# Side-chain changes in a minibinder against a YkuD domain-containing protein

The target was a YkuD domain-containing protein from Chroococcaceae.

Target sequence: MPSIEFYLQLPLNPRLSLIYGYLLIKRRPQDAGIKMLATSGTVGHQCAGSWTRKRRGPLPPSGAIGAHKYTVSTQRLWLPHVKGVEGSFYAIAPFSVQLGSVTRGDFGIHFDANVPGSAGCIVIPQQAHWDLFCQLMQEFRDAGIQQIPLAVYYST

Starting minibinder: MKRLTRKEVKEELRRFLNRKLAELINRNDPEGRAFRDALKKYGLDYSDVDKDDPDDLLRFFLRVVMAAAFAGGYNNEAVSKVFKKYKELKKRAR

Here is the predicted structure of the unmutated complex.
């Protein structure tokens, strides 16, 4: 059973440069997994509690979305005309989560082609990692796996 | 290409997106069934959309497309045509 985990350190105070973490992709639970450099959120909005900031903060951590569980579709969406994506996109469910008075959603995993960081999607900045991610998603889909559990962990 | 006012572009986008959403949701094929099932499963309700706001319509369309990706009814060509037309209409506002 494949799985994806996303790890990012969010300090108490925001930094002047983008903070990177990683995706850990396992084909099976017992595997060591494949690590890929990744990030979420924008410069200045990668700090403790920042995931409530619409269009700026990182993807909300798994502990902040209540009873919901994130999953990633293995179906490649081709969105060449969508600003910020300009290519392949793998959707994350649920599509909307409530964070107190703030609602956030429309998340996915895609290549970081332009301005470093994202409005909340998990982005992969290195082409070699992105090519491997797409290859893995296709392998999973070819094996009949339509969605993969995603867990999002932040540390200080 | 005929230039349009911002109001005219907004109206054209509104009409286009509403028509395409209705077409995709009401299809009598596996894709249409996937869209309808996805709407139910993921709590997407067309009645909650501001049908006079093209940006709200486009956001809803994207969510329907994402839901279809999970339901197995995704169609790249149909989706690409919608985003391409949206981009073309935005250009006519100059």
């Amino acid at each position: 059973m494949p799985s994806i985990e996303f790890y990012l350190q969010l300090p108490l105070n925001p930094r002047l440069s983008l903070i990177y973490g990683y995706l850990l992709i396992k084909r099976r639970p017992q595997d060591a997994g494949i690590k890929m450099l990744a990030t979420s959120g924008t410069v200045g909005h990668q700090c403790a509690g920042s995931w409530t900031r619409k269009r700026r903060g990182p993807l909300p951590p798994s502990g902040a979305i209540g009873a919901h569980k994130y999953t990633v579709s293995t179906q490649r969406l081709w969105l060449p005309h969508v600003k910020g994506v300009e290519g392949s996109f793998y959707a994350i469910a649920p599509f909307s989560v409530q964070l107190g008075s703030v609602t956030r959603g429309d998340f996915g995993i895609h290549f970081d082609a332009n301005v470093p960081g994202s409005a909340g999607c998990i982005v992969i900045p290195q082409q070699a990692h992105w090519d491997l991610f797409c290859q893995l998603m296709q392998e999973f889909r070819d094996a009949g796996i339509q969605q993969i559990p995603l867990a999002v962990y932040y540390s200080t | 290409m005929k230039r349009l006012t911002r109001k005219e572009v907004k109206e054209e986008l509104r009409r286009f997106l509403n028509r395409k959403l209705a077409e995709l949701i009401n299809r009598n094929d596996p894709e249409g069934r996937a869209f309808r099932d996805a709407l139910k499963k993921y709590g997407l309700d067309y009645s909650d959309v501001d049908k006079d706001d093209p940006d709200d319509l486009l956001r809803f369309f994207l969510r329907v497309v994402m839901a279809a990706a999970f339901a197995g009814g995704y169609n790249n060509e149909a989706v690409s045509k919608v985003f391409k037309k949206y981009k073309e209409l935005k250009k006519r506002a100059r």

All structures and binding outcomes were computational predictions, not measurements.

## 1. p.Ala71Phe

The change p.Ala71Phe was predicted to weaken binding greatly. Binder Ala71, in helix 3, had no stable target contact, and with phenylalanine the complex could not be modelled reliably. The ring may have been hard to accommodate. The starting design remained the parent sequence.

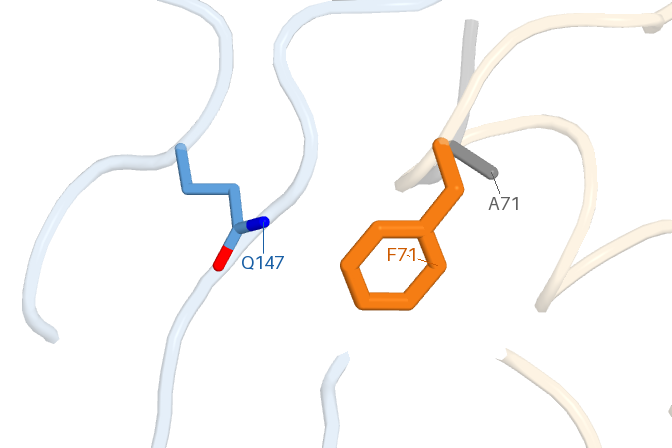
p.Ala71Phe near target Gln147, with the old side chain gray, the new one orange and target residues blue. The close-ups each come from a single predicted structure, whose polar contacts are dashed; the text goes by what most predictions agree on, which may be fewer bonds.

## 2. p.Phe70Met

With p.Phe70Met, predicted binding was essentially unchanged, so the parent sequence stayed. In helix 3, binder Phe70 had rested against target Ser73, Ala91, Ile92, Ala93, Phe95 and Gln147. Methionine kept those contacts, lost target Thr71 and Val72, and added a backbone hydrogen bond to Gln147. A flexible hydrophobic chain apparently served as well as a ring.

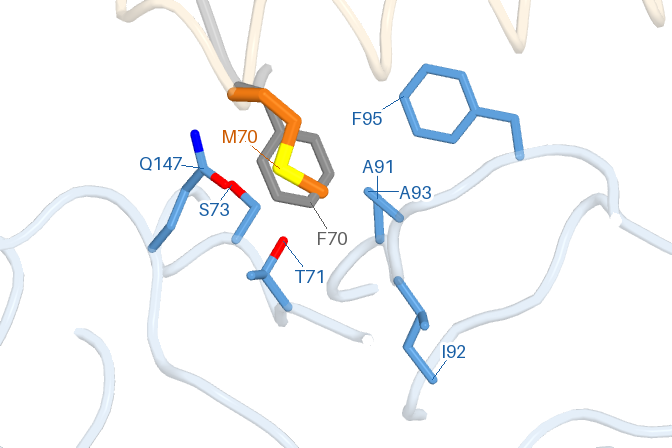
p.Phe70Met with target Thr71, Ser73, Ala91, Ile92, Ala93, Phe95 and Gln147.

## 3. p.Tyr74Ala

A large predicted gain followed p.Tyr74Ala, which became the parent sequence. The binder's loop tyrosine had leaned on target Gln75 and Leu77 and hydrogen-bonded to the Trp78 backbone. Alanine instead bonded to Gln75 through its own backbone. Binder Asn76 also gained contacts with target Leu77 and the Arg76 backbone, and binder Arg63 reached target Phe95. Removing the ring probably let the surfaces settle together.

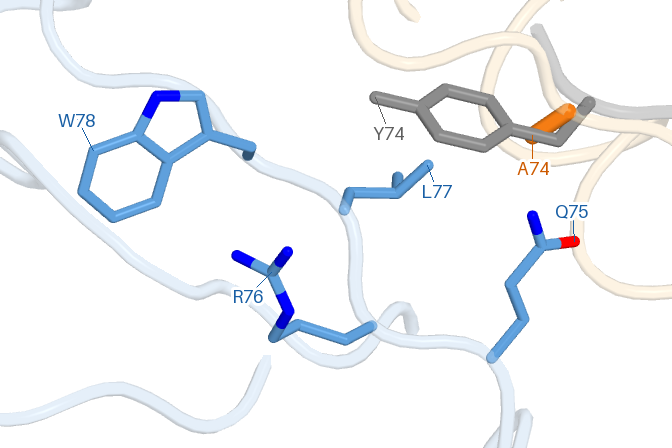
p.Tyr74Ala with target Gln75, Arg76, Leu77 and Trp78.

## 4. p.Ala68Lys + p.Ala74Phe

The candidate p.Ala68Lys + p.Ala74Phe was predicted to weaken binding and was dropped. In binder helix 3, Ala68 had grazed target Gln75, whereas lysine found no lasting partner. Binder Phe74 lay against target Gln75 and Leu77, much as tyrosine had, and lost the backbone hydrogen bond. That suggested unwelcome bulk in the loop, although neither change was isolated.

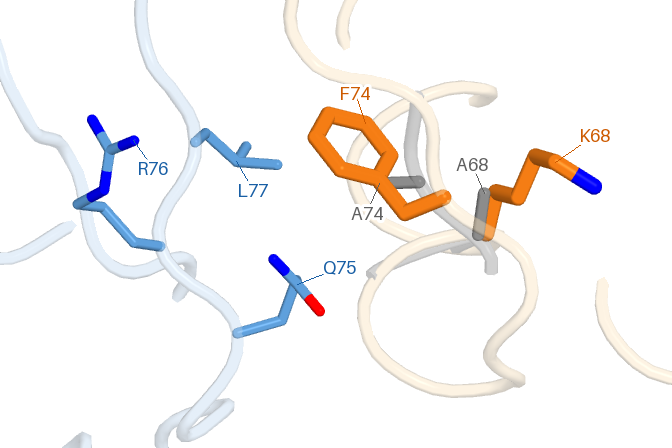
p.Ala68Lys + p.Ala74Phe with target Gln75, Arg76 and Leu77.

## 5. p.Met66Lys

Introducing p.Met66Lys brought a large predicted loss, and the parent sequence stood. Binder Met66, in helix 3, had nestled against target Ala91 and Phe95; lysine left the binder without a dependable placement. Burying a charge on this hydrophobic patch was probably costly.

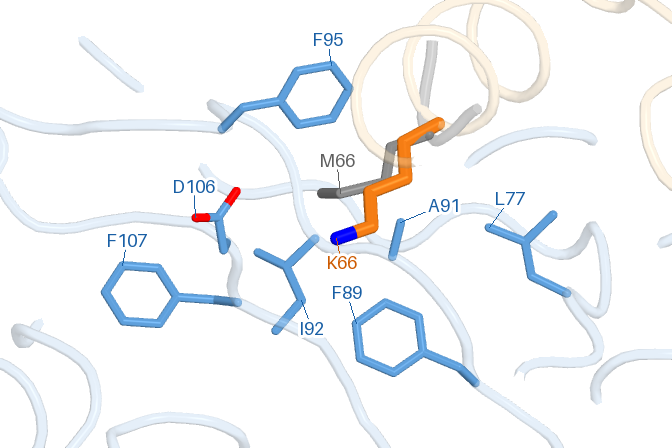
p.Met66Lys with target Phe89, Ala91, Phe95 and Asp106.

## 6. p.Ala74Glu

For p.Ala74Glu, the prediction was much weaker binding, and it was discarded. Glutamate in the binder loop touched target Gln75 but lacked alanine's backbone hydrogen bond to it. Tyrosine and phenylalanine had lacked that bond too, suggesting that larger side chains, charged or not, disturbed the loop's fit.

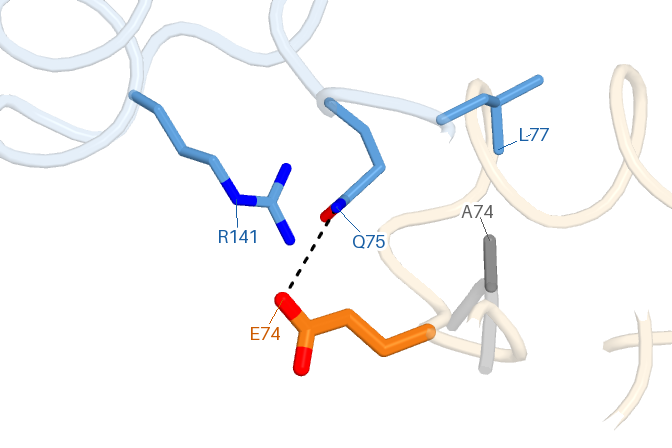
p.Ala74Glu with target Gln75, Leu77 and Arg141.

## 7. p.Ala69Leu

The change p.Ala69Leu produced a steep predicted loss and was not kept. Binder Ala69, in helix 3, had sat against target Gln75 and Leu77, its backbone hydrogen-bonded to Ser73. Leucine gave no trustworthy model of the complex, perhaps because so close an approach left no room for a branched chain.

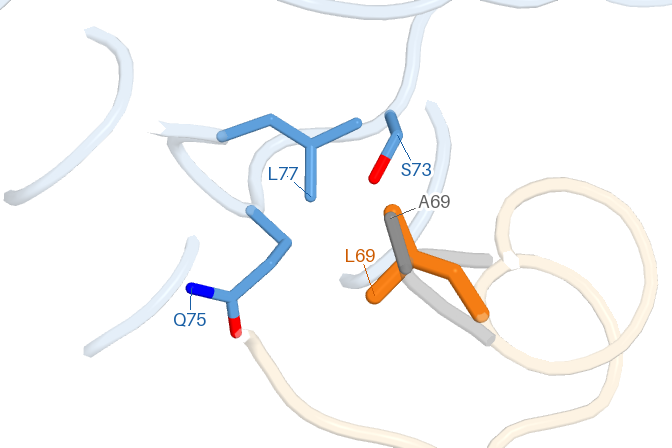
p.Ala69Leu with target Ser73, Gln75 and Leu77.

## 8. p.Leu62Phe

The candidate p.Leu62Phe was predicted to strengthen binding and became the parent sequence. In binder helix 3, leucine had only brushed target Leu79. Phenylalanine reached Leu79, Phe89 and Asp106, plausibly filling spare room beside hydrophobic side chains. Farther away, the binder's Gly72 backbone gained a hydrogen bond to target Arg141.

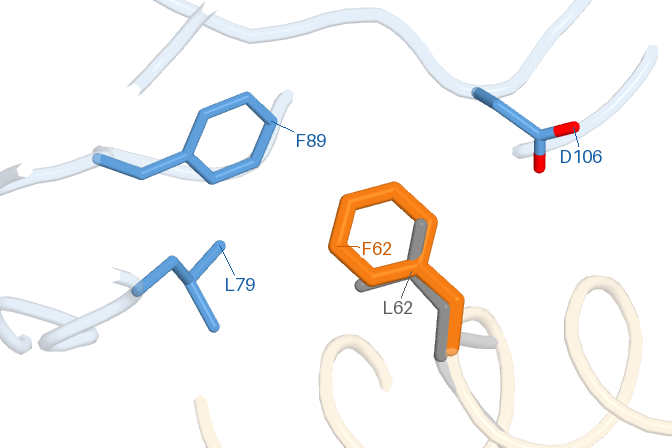
p.Leu62Phe with target Leu79, Phe89 and Asp106.

## 9. p.Ala67Gln

A large predicted loss came with p.Ala67Gln, which was set aside. Both residues touched target Phe95 from binder helix 3. With glutamine, however, binder Arg63 lost its contact with Phe95, and binder Gly72 its bond to target Arg141. The longer, polar chain may have nudged the helix out of position.

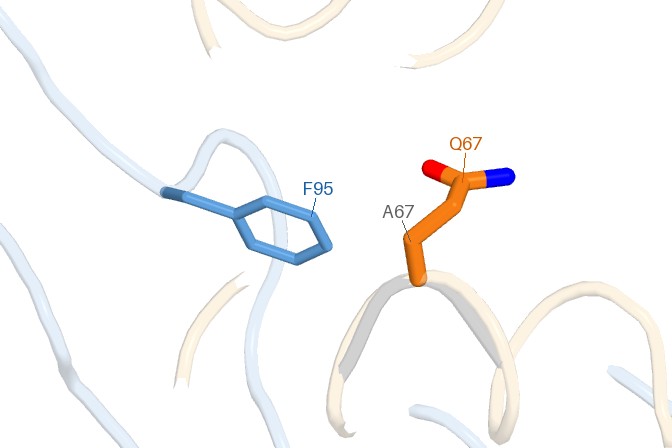
p.Ala67Gln with target Phe95.

## 10. p.Asn76Gln

The change p.Asn76Gln was predicted to weaken binding, so asparagine stayed. In binder helix 4, both amides hydrogen-bonded to the backbone of target Arg76 and Trp78, but only asparagine also fitted against Leu77 and Trp78. Glutamine's extra methylene seemed to preserve the bonds at the expense of close packing.

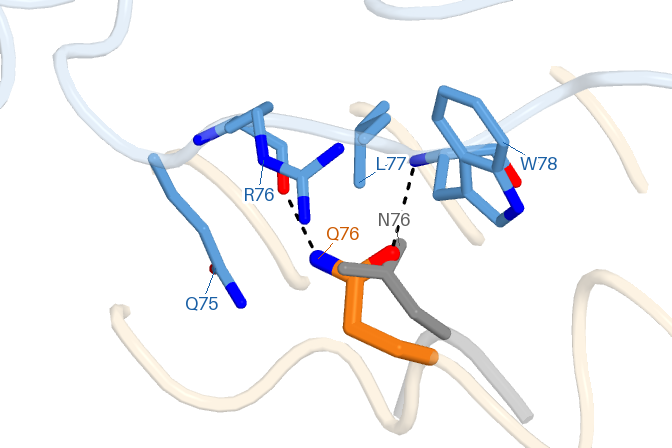
p.Asn76Gln with target Arg76, Leu77 and Trp78.

## 11. p.Phe70Met + p.Ser80Glu

Together, p.Phe70Met + p.Ser80Glu gave a predicted gain and became the parent sequence. Binder Met70 repeated its earlier contacts. In binder helix 4, Ser80 had skimmed target Trp78, Pro80 and His81; the longer glutamate lay against Pro80 and His81 and hydrogen-bonded to the histidine. New hydrogen bonds also joined binder Tyr42 to target Gln147, and the backbones of binder Ala71 and Gly73 to target Gln146 and Gln75, respectively. Methionine's earlier neutrality hinted at a role for glutamate, but that change was never tested alone.

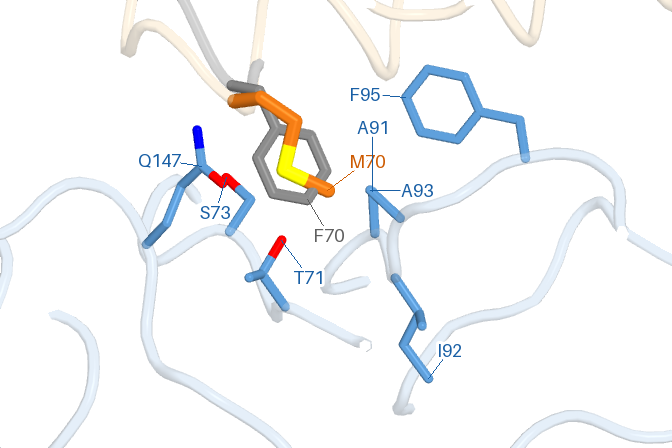
p.Phe70Met with target Ser73, Ala91, Ile92, Ala93, Phe95 and Gln147.

## 12. p.Met66Lys + p.Ala71Phe

Combining p.Met66Lys + p.Ala71Phe was predicted to weaken binding sharply, and neither was retained. Binder Lys66 formed a salt bridge with target Asp106 but lay among hydrophobic Phe89, Ala91 and Phe95. Binder Phe71 lost the backbone bond to target Gln146, and binder Tyr42, Phe62 and Met70 also lost contacts. The salt bridge evidently could not compensate for changes that had each fared badly before.

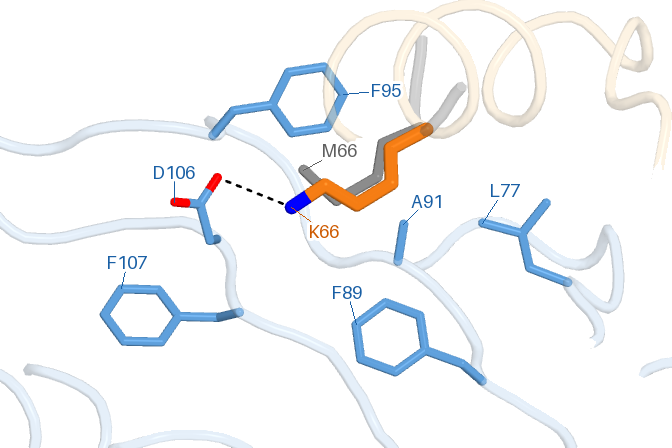
p.Met66Lys with target Phe89, Ala91, Phe95 and Asp106.

## 13. p.Met66Lys

Alone on the updated parent sequence, p.Met66Lys again gave a large predicted loss and was rejected. Binder Met66 had contacted target Ala91, Phe95 and Asp106, while lysine yielded no credible bound arrangement. Despite the nearby acid, the site appeared to need an uncharged side chain.

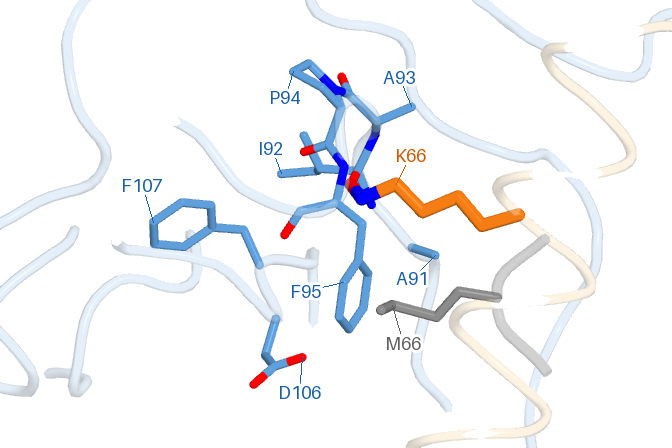
p.Met66Lys with target Ala91, Phe95, Asp106 and Phe107.

## 14. p.Ala71Gln

Predicted binding held roughly level with p.Ala71Gln, and alanine stayed. Both binder residues hydrogen-bonded to target Gln146 through their backbone, with no packing added by glutamine. The position thus seemed to tolerate a flexible polar chain better than a rigid aromatic ring.

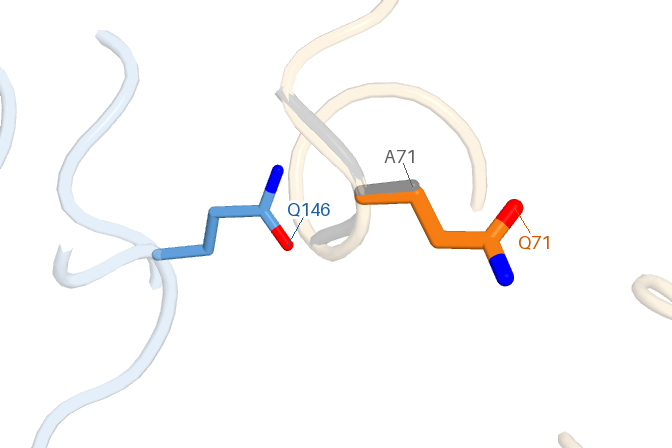
p.Ala71Gln with target Gln146.

## 15. p.Asp37Lys + p.Met66Lys

The pair p.Asp37Lys + p.Met66Lys was predicted to weaken binding severely and was not adopted. Binder Asp37, in helix 2, had no persistent target contact, whereas Met66 had covered target Ala91 and Phe95. No reliable complex emerged. Lys66 alone had done the same, making it the likely cause.

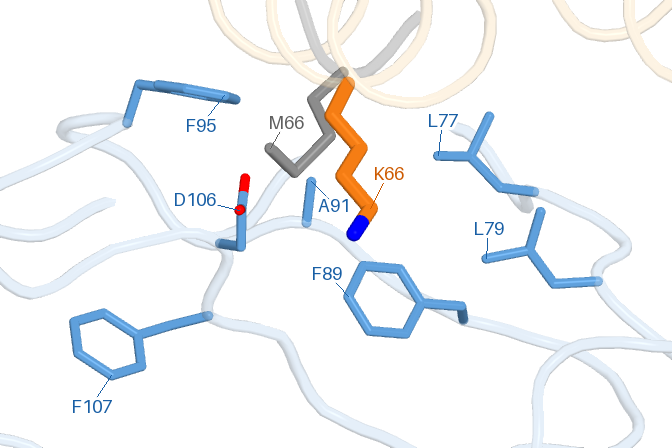
p.Met66Lys with target Phe89, Ala91, Phe95 and Asp106.

## 16. p.Asp37Lys

By itself, p.Asp37Lys made no appreciable difference to predicted binding and was not carried forward. Neither side chain engaged the target from binder helix 2, which probably explained why reversing the charge mattered so little.

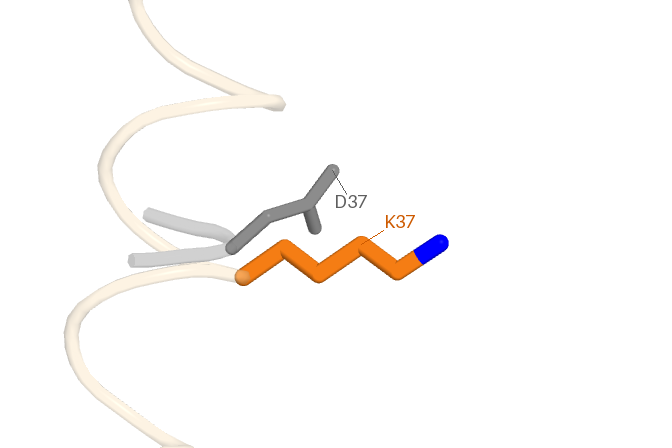
p.Asp37Lys, with no target residue close enough to be drawn.

## What the predictions favored

The best design was candidate 11, carrying p.Leu62Phe + p.Phe70Met + p.Tyr74Ala + p.Ser80Glu. Its interface was modelled with confidence, and its predicted binding was far stronger than the starting design's.

Final minibinder: MKRLTRKEVKEELRRFLNRKLAELINRNDPEGRAFRDALKKYGLDYSDVDKDDPDDLLRFFFRVVMAAAMAGGANNEAVEKVFKKYKELKKRAR

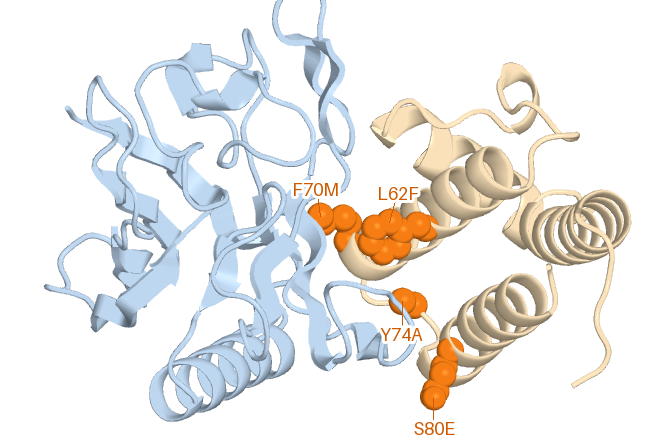
The final complex, with the target pale blue, the binder pale orange and side chains differing from the start as orange spheres.

The predictions favored hydrophobic cover from binder helix 3: phenylalanine at 62 against target Leu79 and Phe89, methionine at 66 against Ala91 and Phe95, and methionine or phenylalanine at 70 across Ala91 to Phe95. Binder Tyr42 and Leu44 also covered target Phe95, and binder Arg63 paired with target Asp106, though these were never varied.

At close approaches, the models preferred alanine at binder positions 67, 69 and 74, where the latter two made backbone hydrogen bonds to target Ser73 and Gln75. In helix 4, they favored the short amide of Asn76 against the target's Arg76 and Trp78 backbone and, less certainly, Glu80 beside target His81.

The changes to avoid, by prediction, were lysine at binder position 66, an aromatic ring at 71, and larger side chains at 67, 69, 74 or 76.